Engineer: The target is a DUF721 domain-containing protein from Bacteroidales: MQRKDAQKLSELLPQILADQQLDRRLDETQAAVLWKEIFGEAVARYTTQVYVRAGVLYVSLSSAVLRNELLSCKKSLLHRLNEEMGRLVVKDIILR

The starting binder is a nanobody, numbered sequentially along its chain: EVQLVESGGGLVQAGGSLRLSCVASGITEELKLMAWYRQPPGNERDWVATILGSLTFYADSVKGRFTVSRDNAKNTLYLQMNSLEPEDTATYYCWDFEYNIWGQGTLVTVSS

Predicted starting complex, target first:
């Protein structure tokens, strides 16, 4: 259940910060993977780059028509991605 | 309150055709992104086709044989399946992206 070892606060702060940084990078990586999986292989085929930086998902698409359609449902895309993550990870989506 | 109900499944001979329907109820706005998936007996659910606004996308295994379409006035998504093969045997599910909901499925059996 719990460890019996005590640690000084000064020893815990770097660990806590590192854990939060790692968790954030894992969440951001998972969000990028989810983009490619949500729409299936066909949409992934038109996605040339996807990454998350500072809570923003950047998606590069090789089809202007697809980009315009996705822009019209951007709020739904955001909601759906964060629901799959189980928490608020992506604050905005930029479609290029 | 939002529900998806599939219908149109059945037994058909290889080379035949079926049209599946998915009626969405309890909605007040257009569902822009919807898809068909299928689960062959004893296997995982596979993607079949997606409709996003006016765009359509298909898995390679069904391209040219299946057509997804939508009647917004009836809130109904269709899957026209032609040139059916025994490997198309599966339970077909309708899925909506907005609400992340699935229908109960409709069984398609293609016999040789």
């Amino acid at each position: 259940m719990q460890r019996k070892d005590a640690q000084k606060l000064s020893e815990l702060l770097p660990q806590i910060l590192a854990d939060q940084q790692l968790d954030r990078r894992l969440d951001e990586t998972q969000a990028a993977v989810l983009w490619k999986e949500i729409f299936g292989e066909a949409v992934a085929r038109y996605t040339t780059q996807v990454y998350v930086r500072a809570g923003v998902l950047y998606v590069s698409l090789s089809s202007a028509v697809l980009r315009n359609e996705l822009l019209s449902c951007k709020k739904s895309l955001l909601h759906r991605l964060n629901e799959e993550m189980g928490r608020l990870v992506v604050k905005d989506i930029i479609l290029r | 309150e939002v529900q998806l109900v599939e219908s149109g499944g059945g037994l058909v001979q290889a080379g035949g055709s079926l049209r599946l329907s998915c009626v969405a109820s309890g909605i007040t706005e257009e569902l822009k992104l919807m898809a068909w998936y299928r689960q062959p007996p004893g296997n995982e659910r596979d993607w079949v086709a997606t409709i996003l606004g006016s765009l359509t996308f298909y898995a390679d295994s069904v391209k040219g044989r299946f057509t997804v379409s939508r009647d917004n006035a009836k809130n109904t998504l269709y899957l026209q399946m032609n040139s059916l093969e025994p490997e198309d045997t599966a339970t077909y599910y309708c899925w909506d992206f907005e609400y992340n909901i699935w229908g109960q499925g409709t069984l398609v059996t293609v016999s040789s």

Where does it sit?

Analyst: On a mostly helical surface spanning the target's I38 to Y46 and V65 to E84. Hydrophobic residues such as F39, L66, L70 and L77 lie among charged ones, including R45, E69 and R80. Every structure and outcome here is computed, and none is measured.

Engineer: The binder's L52, in CDR2, packs against the target's E69 and L70. Is L52N tolerated without loss of affinity?

Analyst: No, predicted affinity falls, so the starting design remains the baseline. The variant has no reliable pose, though a polar amide plausibly suits this partly hydrophobic spot poorly.

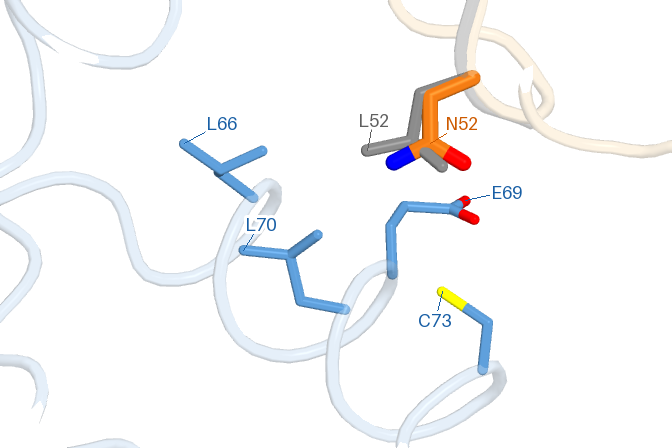
L52N overlaid on the earlier pose near target L66, E69, L70 and C73, with the old side chain gray, the new one orange and target residues blue. Throughout, dashed lines are the polar contacts of just the one model drawn; some don't hold up in repeat predictions, and the text doesn't count them.

Engineer: The binder's G53 grazes the target's E69, and E98 in CDR3 hydrogen-bonds to the target's S76. Would G53N/E98M hurt binding?

Analyst: No, it should help, and this becomes the baseline. N53 packs and hydrogen-bonds with E69, while M98 only brushes the target's S76 and R80. The binder's K32 loses its hydrogen bond to the target's S72. Either the new polar contact or removing a charge could explain the gain.

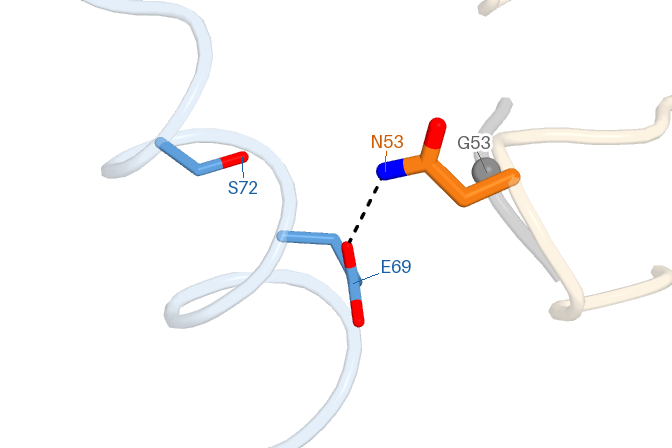
G53N with target E69 and S72.

Engineer: How does binding shift with N53H, which replaces that amide bonded to the target's E69?

Analyst: It shifts downward in the prediction. Histidine still packs on E69 but loses the hydrogen bond, and its larger ring may fit less comfortably. N53 stays.

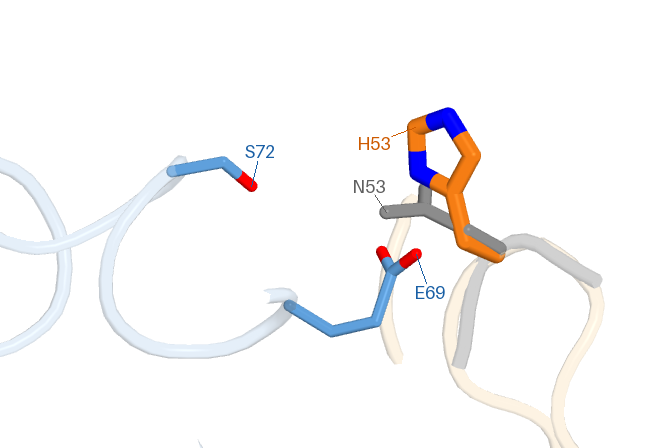
N53H with target E69 and S72.

Engineer: In CDR2, L55 rests on the target's V65 and E69, and A59 lightly touches its R45. What's the verdict on L55F/A59D?

Analyst: Unfavorable: weaker predicted binding, so neither is kept. F55 has the same partners as leucine, and D59 forms a salt bridge with R45. These contacts don't explain the decline, and either mutation could be responsible.

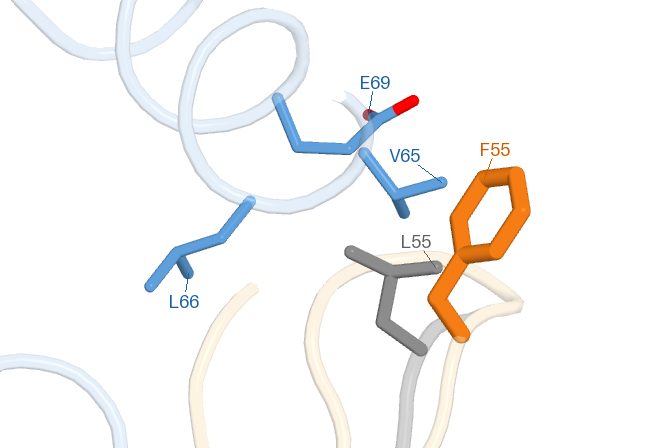
L55F with target V65, L66 and E69.

Engineer: L33 in CDR1 grazes the target's F39, T50 in CDR2 packs on its A42, and L52 on its E69 and L70. How does L33F/T50S/L52F affect the thermodynamic favorability of binding?

Analyst: It is predicted to go down, and the baseline holds. No trustworthy pose emerges. The aromatic rings may crowd the interface, or serine may lose the packing of threonine's methyl group.

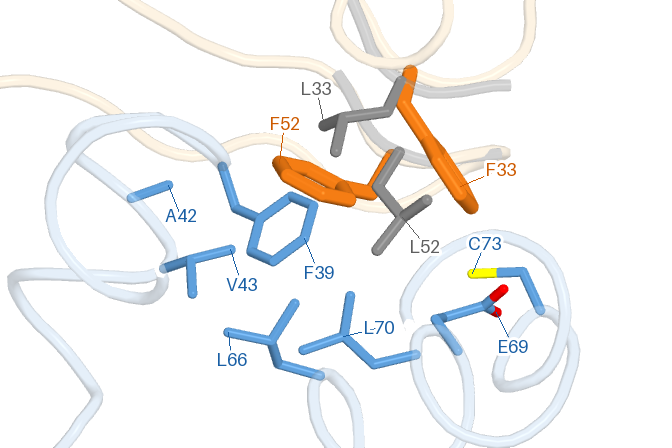
L52F and L33F with target residues including F39, L66, E69 and L70.

Engineer: L33 still skims the target's F39. F57 in CDR2 packs on the target's A42, Y46 and L66. F97 in CDR3 contacts its I38, F39, L77 and R80, with a backbone hydrogen bond to R80. Is L33M/F57L/F97V tolerated?

Analyst: Yes, and predicted affinity even improves greatly, making this the baseline. M33 lightly touches F39 and L70, L57 keeps A42 and Y46, and V97 keeps F39 and the backbone bond. The binder's M98 now packs on F39 and L77. Smaller side chains may let the surfaces settle together, though no single mutation can take the credit.

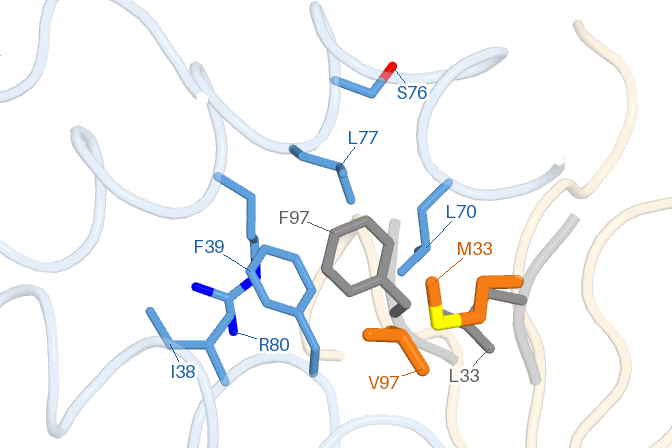
F97V and L33M with target I38, F39, L70, S76, L77 and R80.

Engineer: Would L52V hurt, given the leucine's packing on the target's E69 and L70?

Analyst: No, it is expected to help, and V52 joins the baseline. Valine keeps E69 and gives up L70. Since the similarly sized asparagine fares poorly, the position seems to want something both compact and nonpolar.

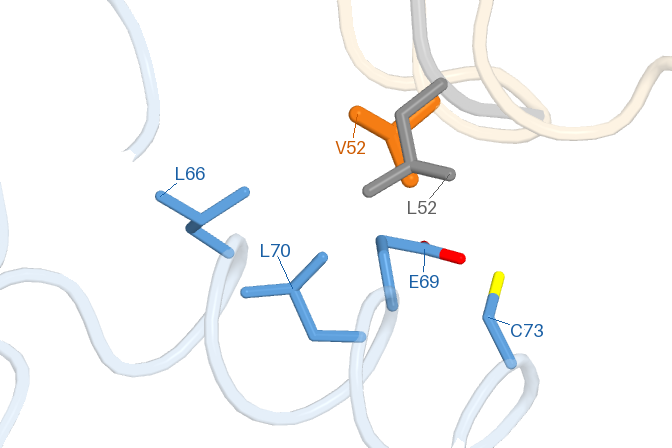
L52V with target L66, E69, L70 and C73.

Engineer: N53 now hydrogen-bonds to the target's E69 and S72, L57 packs on its A42 and Y46, and V97 meets its F39 and R80. How does binding shift with N53G/L57F/V97L?

Analyst: Sharply downward in the model, so the baseline stands. G53 loses the hydrogen bonds, F57 adds the target's L66, and L97 keeps valine's contacts. The binder's M33 and V52 gain packing on the target's L70 and L66 respectively, but its W95 comes off F39. Added bulk may be shifting the fit.

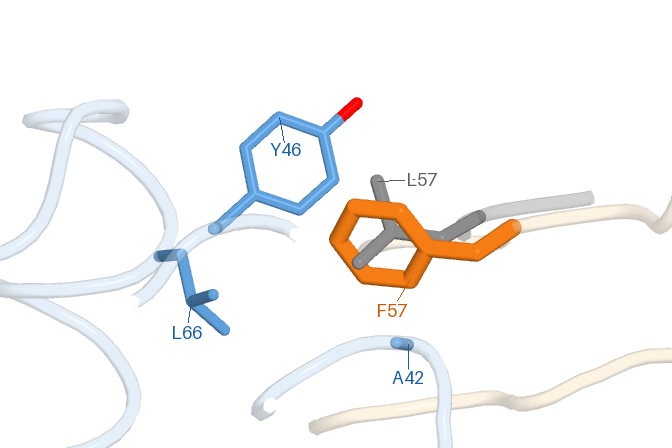
L57F with target A42, Y46 and L66.

Engineer: K32 in CDR1 packs on the target's C73, V52 on its E69, and Y58 in CDR2 just reaches its R45. What's the verdict on K32R/V52L/Y58V?

Analyst: Strongly unfavorable: much weaker predicted binding, and nothing carries forward. R32 hydrogen-bonds to the backbone of the target's S72, L52 regains the target's L70, and V58 still grazes R45. Undoing the helpful valine at 52 probably contributes, but the contacts don't account for so large a drop.

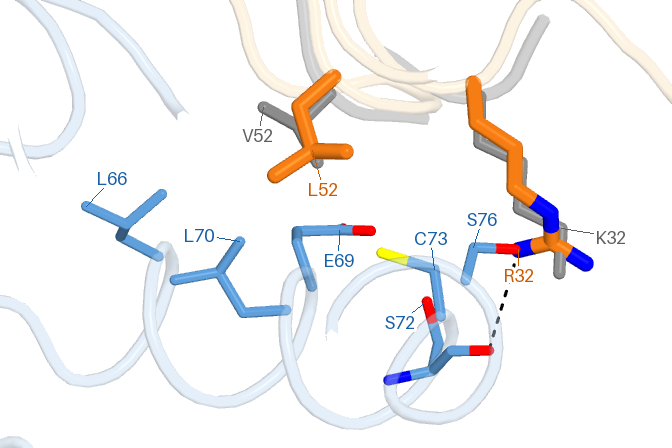
V52L and K32R with target L66, E69, L70, S72, C73 and S76.

Engineer: T50 and L57 both lean on the target's A42, L57 also on its Y46, and Y58 brushes its R45. How does T50I/L57A/Y58F affect the favorability of binding?

Analyst: It goes down steeply in the prediction, and the variant is dropped. Without a dependable pose, I can only suggest that alanine leaves a gap beside Y46 or isoleucine crowds A42.

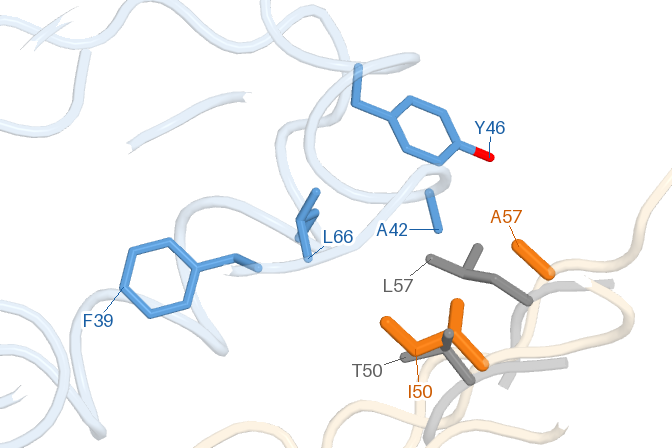
L57A and T50I with target F39, A42, Y46 and L66.

Engineer: Is L57F/V97L tolerated with N53 left in place? Again, L57 covers the target's A42 and Y46, and V97 its F39 and R80.

Analyst: No, much of the predicted affinity is lost, so L57 and V97 stay. As before, F57 reaches the target's L66, L97 keeps valine's contacts, M33 packs on the target's L70, and W95 leaves F39. The pair is therefore damaging without N53G, perhaps because extra bulk unseats the tryptophan.

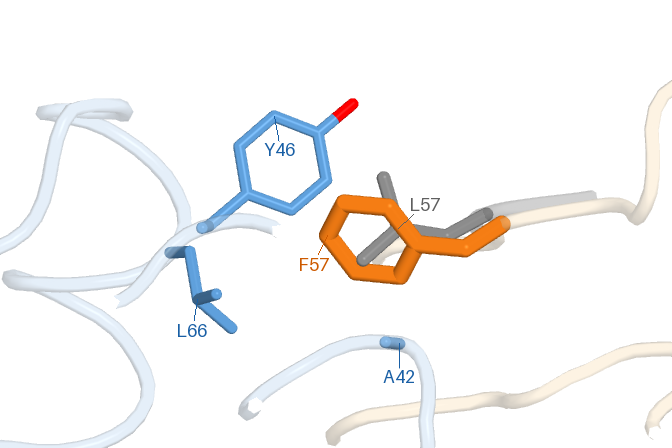
L57F with target A42, Y46 and L66.

Engineer: Would N53R hurt, replacing the asparagine bonded to the target's E69 and S72?

Analyst: Yes, it's predicted to hurt, and the baseline is unchanged. R53 packs on both and forms a salt bridge with E69, to which the binder's S54 also gains a hydrogen bond. Those gains apparently don't repay fitting and immobilizing a long side chain. As with histidine, size may be the problem.

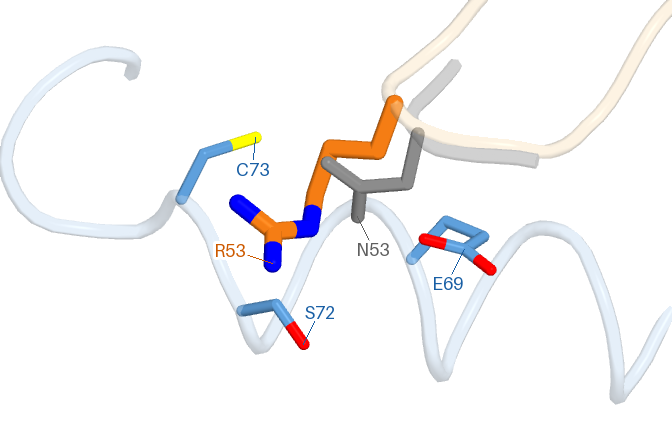
N53R with target E69, S72 and C73.

Engineer: K32 lies against the target's C73, and N53 bonds to its E69 and S72. How does binding shift, if at all, with K32I/N53G?

Analyst: Predicted binding hardly moves, so the baseline is retained. I32 still packs on C73, while G53 only skims E69. The binder's S54 gains a hydrogen bond to E69, and its L55 loses packing there. N53's bonds appear dispensable here, although S54 or isoleucine may be compensating.

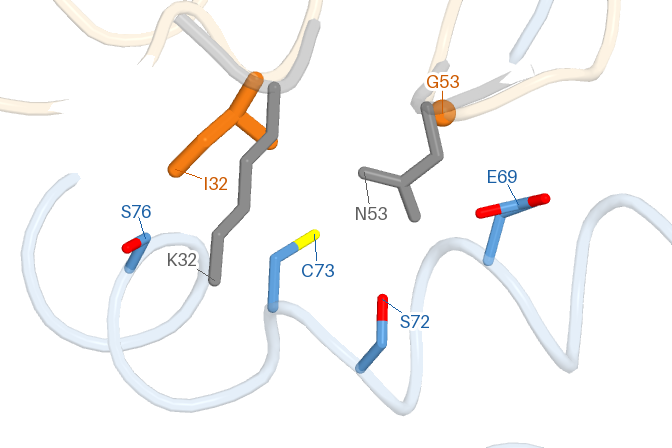
K32I and N53G with target E69, S72, C73 and S76.

Engineer: M33 makes only glancing contact with the target's F39, V43 and L70. What's the verdict on M33L?

Analyst: Unfavorable: weaker predicted binding, so M33 stays. Leucine brushes F39 alone. This isolates a benefit of methionine, whose longer, flexible chain probably reaches hydrophobic surface that branched leucine misses.

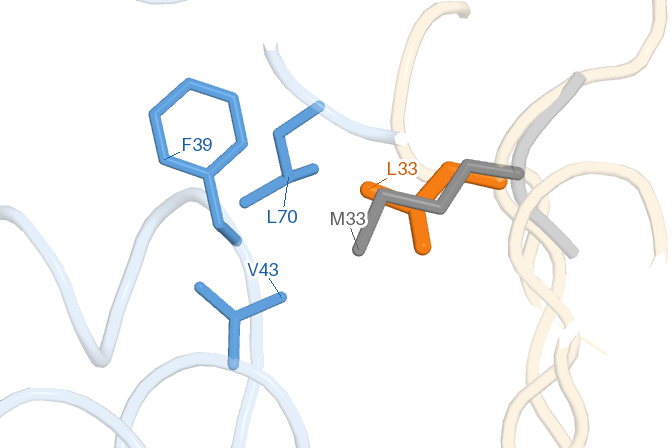
M33L with target F39, V43 and L70.

Engineer: In CDR3, V97 packs on the target's F39 and bonds through its backbone to the target's R80, where N100 also packs. How does V97W/N100R affect the favorability of binding?

Analyst: The computed favorability falls a long way, and neither mutation is kept. W97 retains valine's contacts and adds packing on the target's S76, L77 and R80, but the binder's M98 loses L77. R100 forms a salt bridge with the target's E84 while sitting close to the positive R80. Displaced methionine and charge repulsion are both plausible costs.

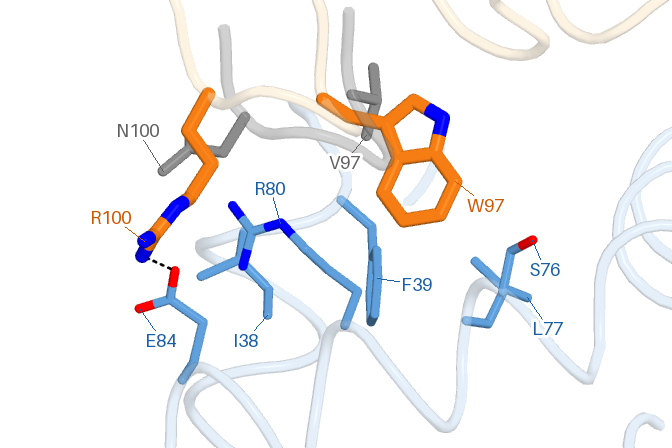
V97W and N100R with target I38, F39, S76, L77, R80 and E84.

Engineer: V52 packs on the target's E69, W95 in CDR3 on its F39 and G40, and N100 on its R80. Is V52R/W95L/N100E tolerated?

Analyst: No, predicted affinity drops heavily, and the baseline holds. The new charges look complementary to E69 and R80, yet no credible pose results. Arginine may be too large and polar for position 52, and leucine may not replace tryptophan's broad face.

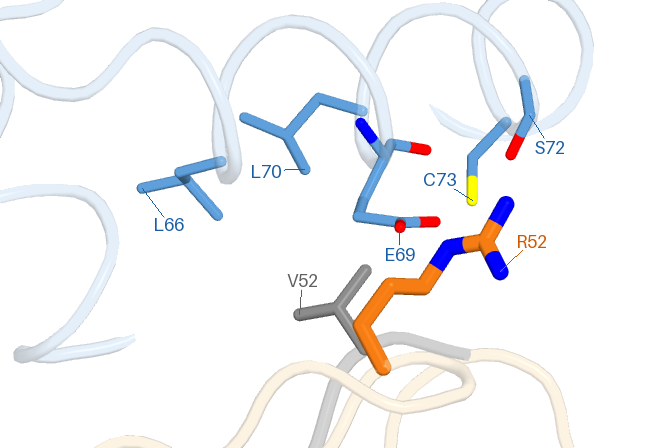
V52R overlaid on the earlier pose near target L66, E69, L70, S72 and C73.

Engineer: Which design comes out best overall?

Analyst: The one carrying L33M/L52V/G53N/F57L/F97V/E98M, with a confidently modelled interface and far better predicted binding than the start: EVQLVESGGGLVQAGGSLRLSCVASGITEELKMMAWYRQPPGNERDWVATIVNSLTLYADSVKGRFTVSRDNAKNTLYLQMNSLEPEDTATYYCWDVMYNIWGQGTLVTVSS

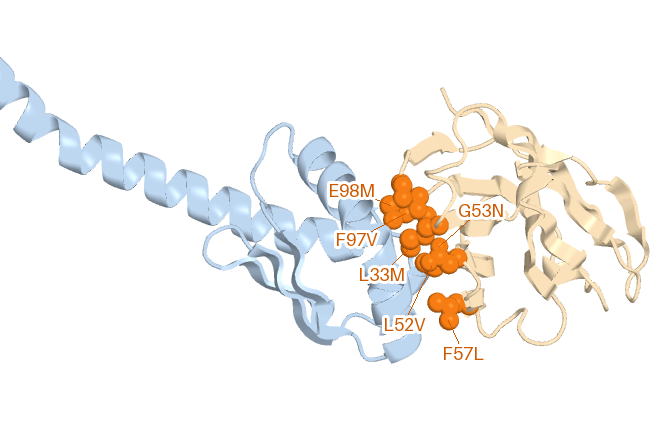
The final complex, with the target pale blue, the binder pale orange and the changed side chains as orange spheres.

Engineer: What does this target want from a binder?

Analyst: The predictions favor closely fitted hydrophobic packing. Around the target's F39, that means W95, a small V97 with its backbone bonded to R80, and a flexible M33. Beside them, M98 covers the target's S76 and L77. The binder's W47, T50 and medium-sized L57 meet the target's A42, with L57 also on Y46.

Along the target's V65 to C73, they favor compact, nonpolar V52, leucine at 55 and a small residue at 53, where asparagine bonds to E69 and S72. The clearest individual preferences are V52, M33, and N53 over histidine or arginine; the others rest on combined mutations or modelled contacts.

They disfavor polar or bulky residues at 52, enlarging 57 and 97 together, and possibly positive charge beside the target's R80. Every variant that gains a salt bridge is predicted to bind more weakly, so fit appears to matter more here than added contacts.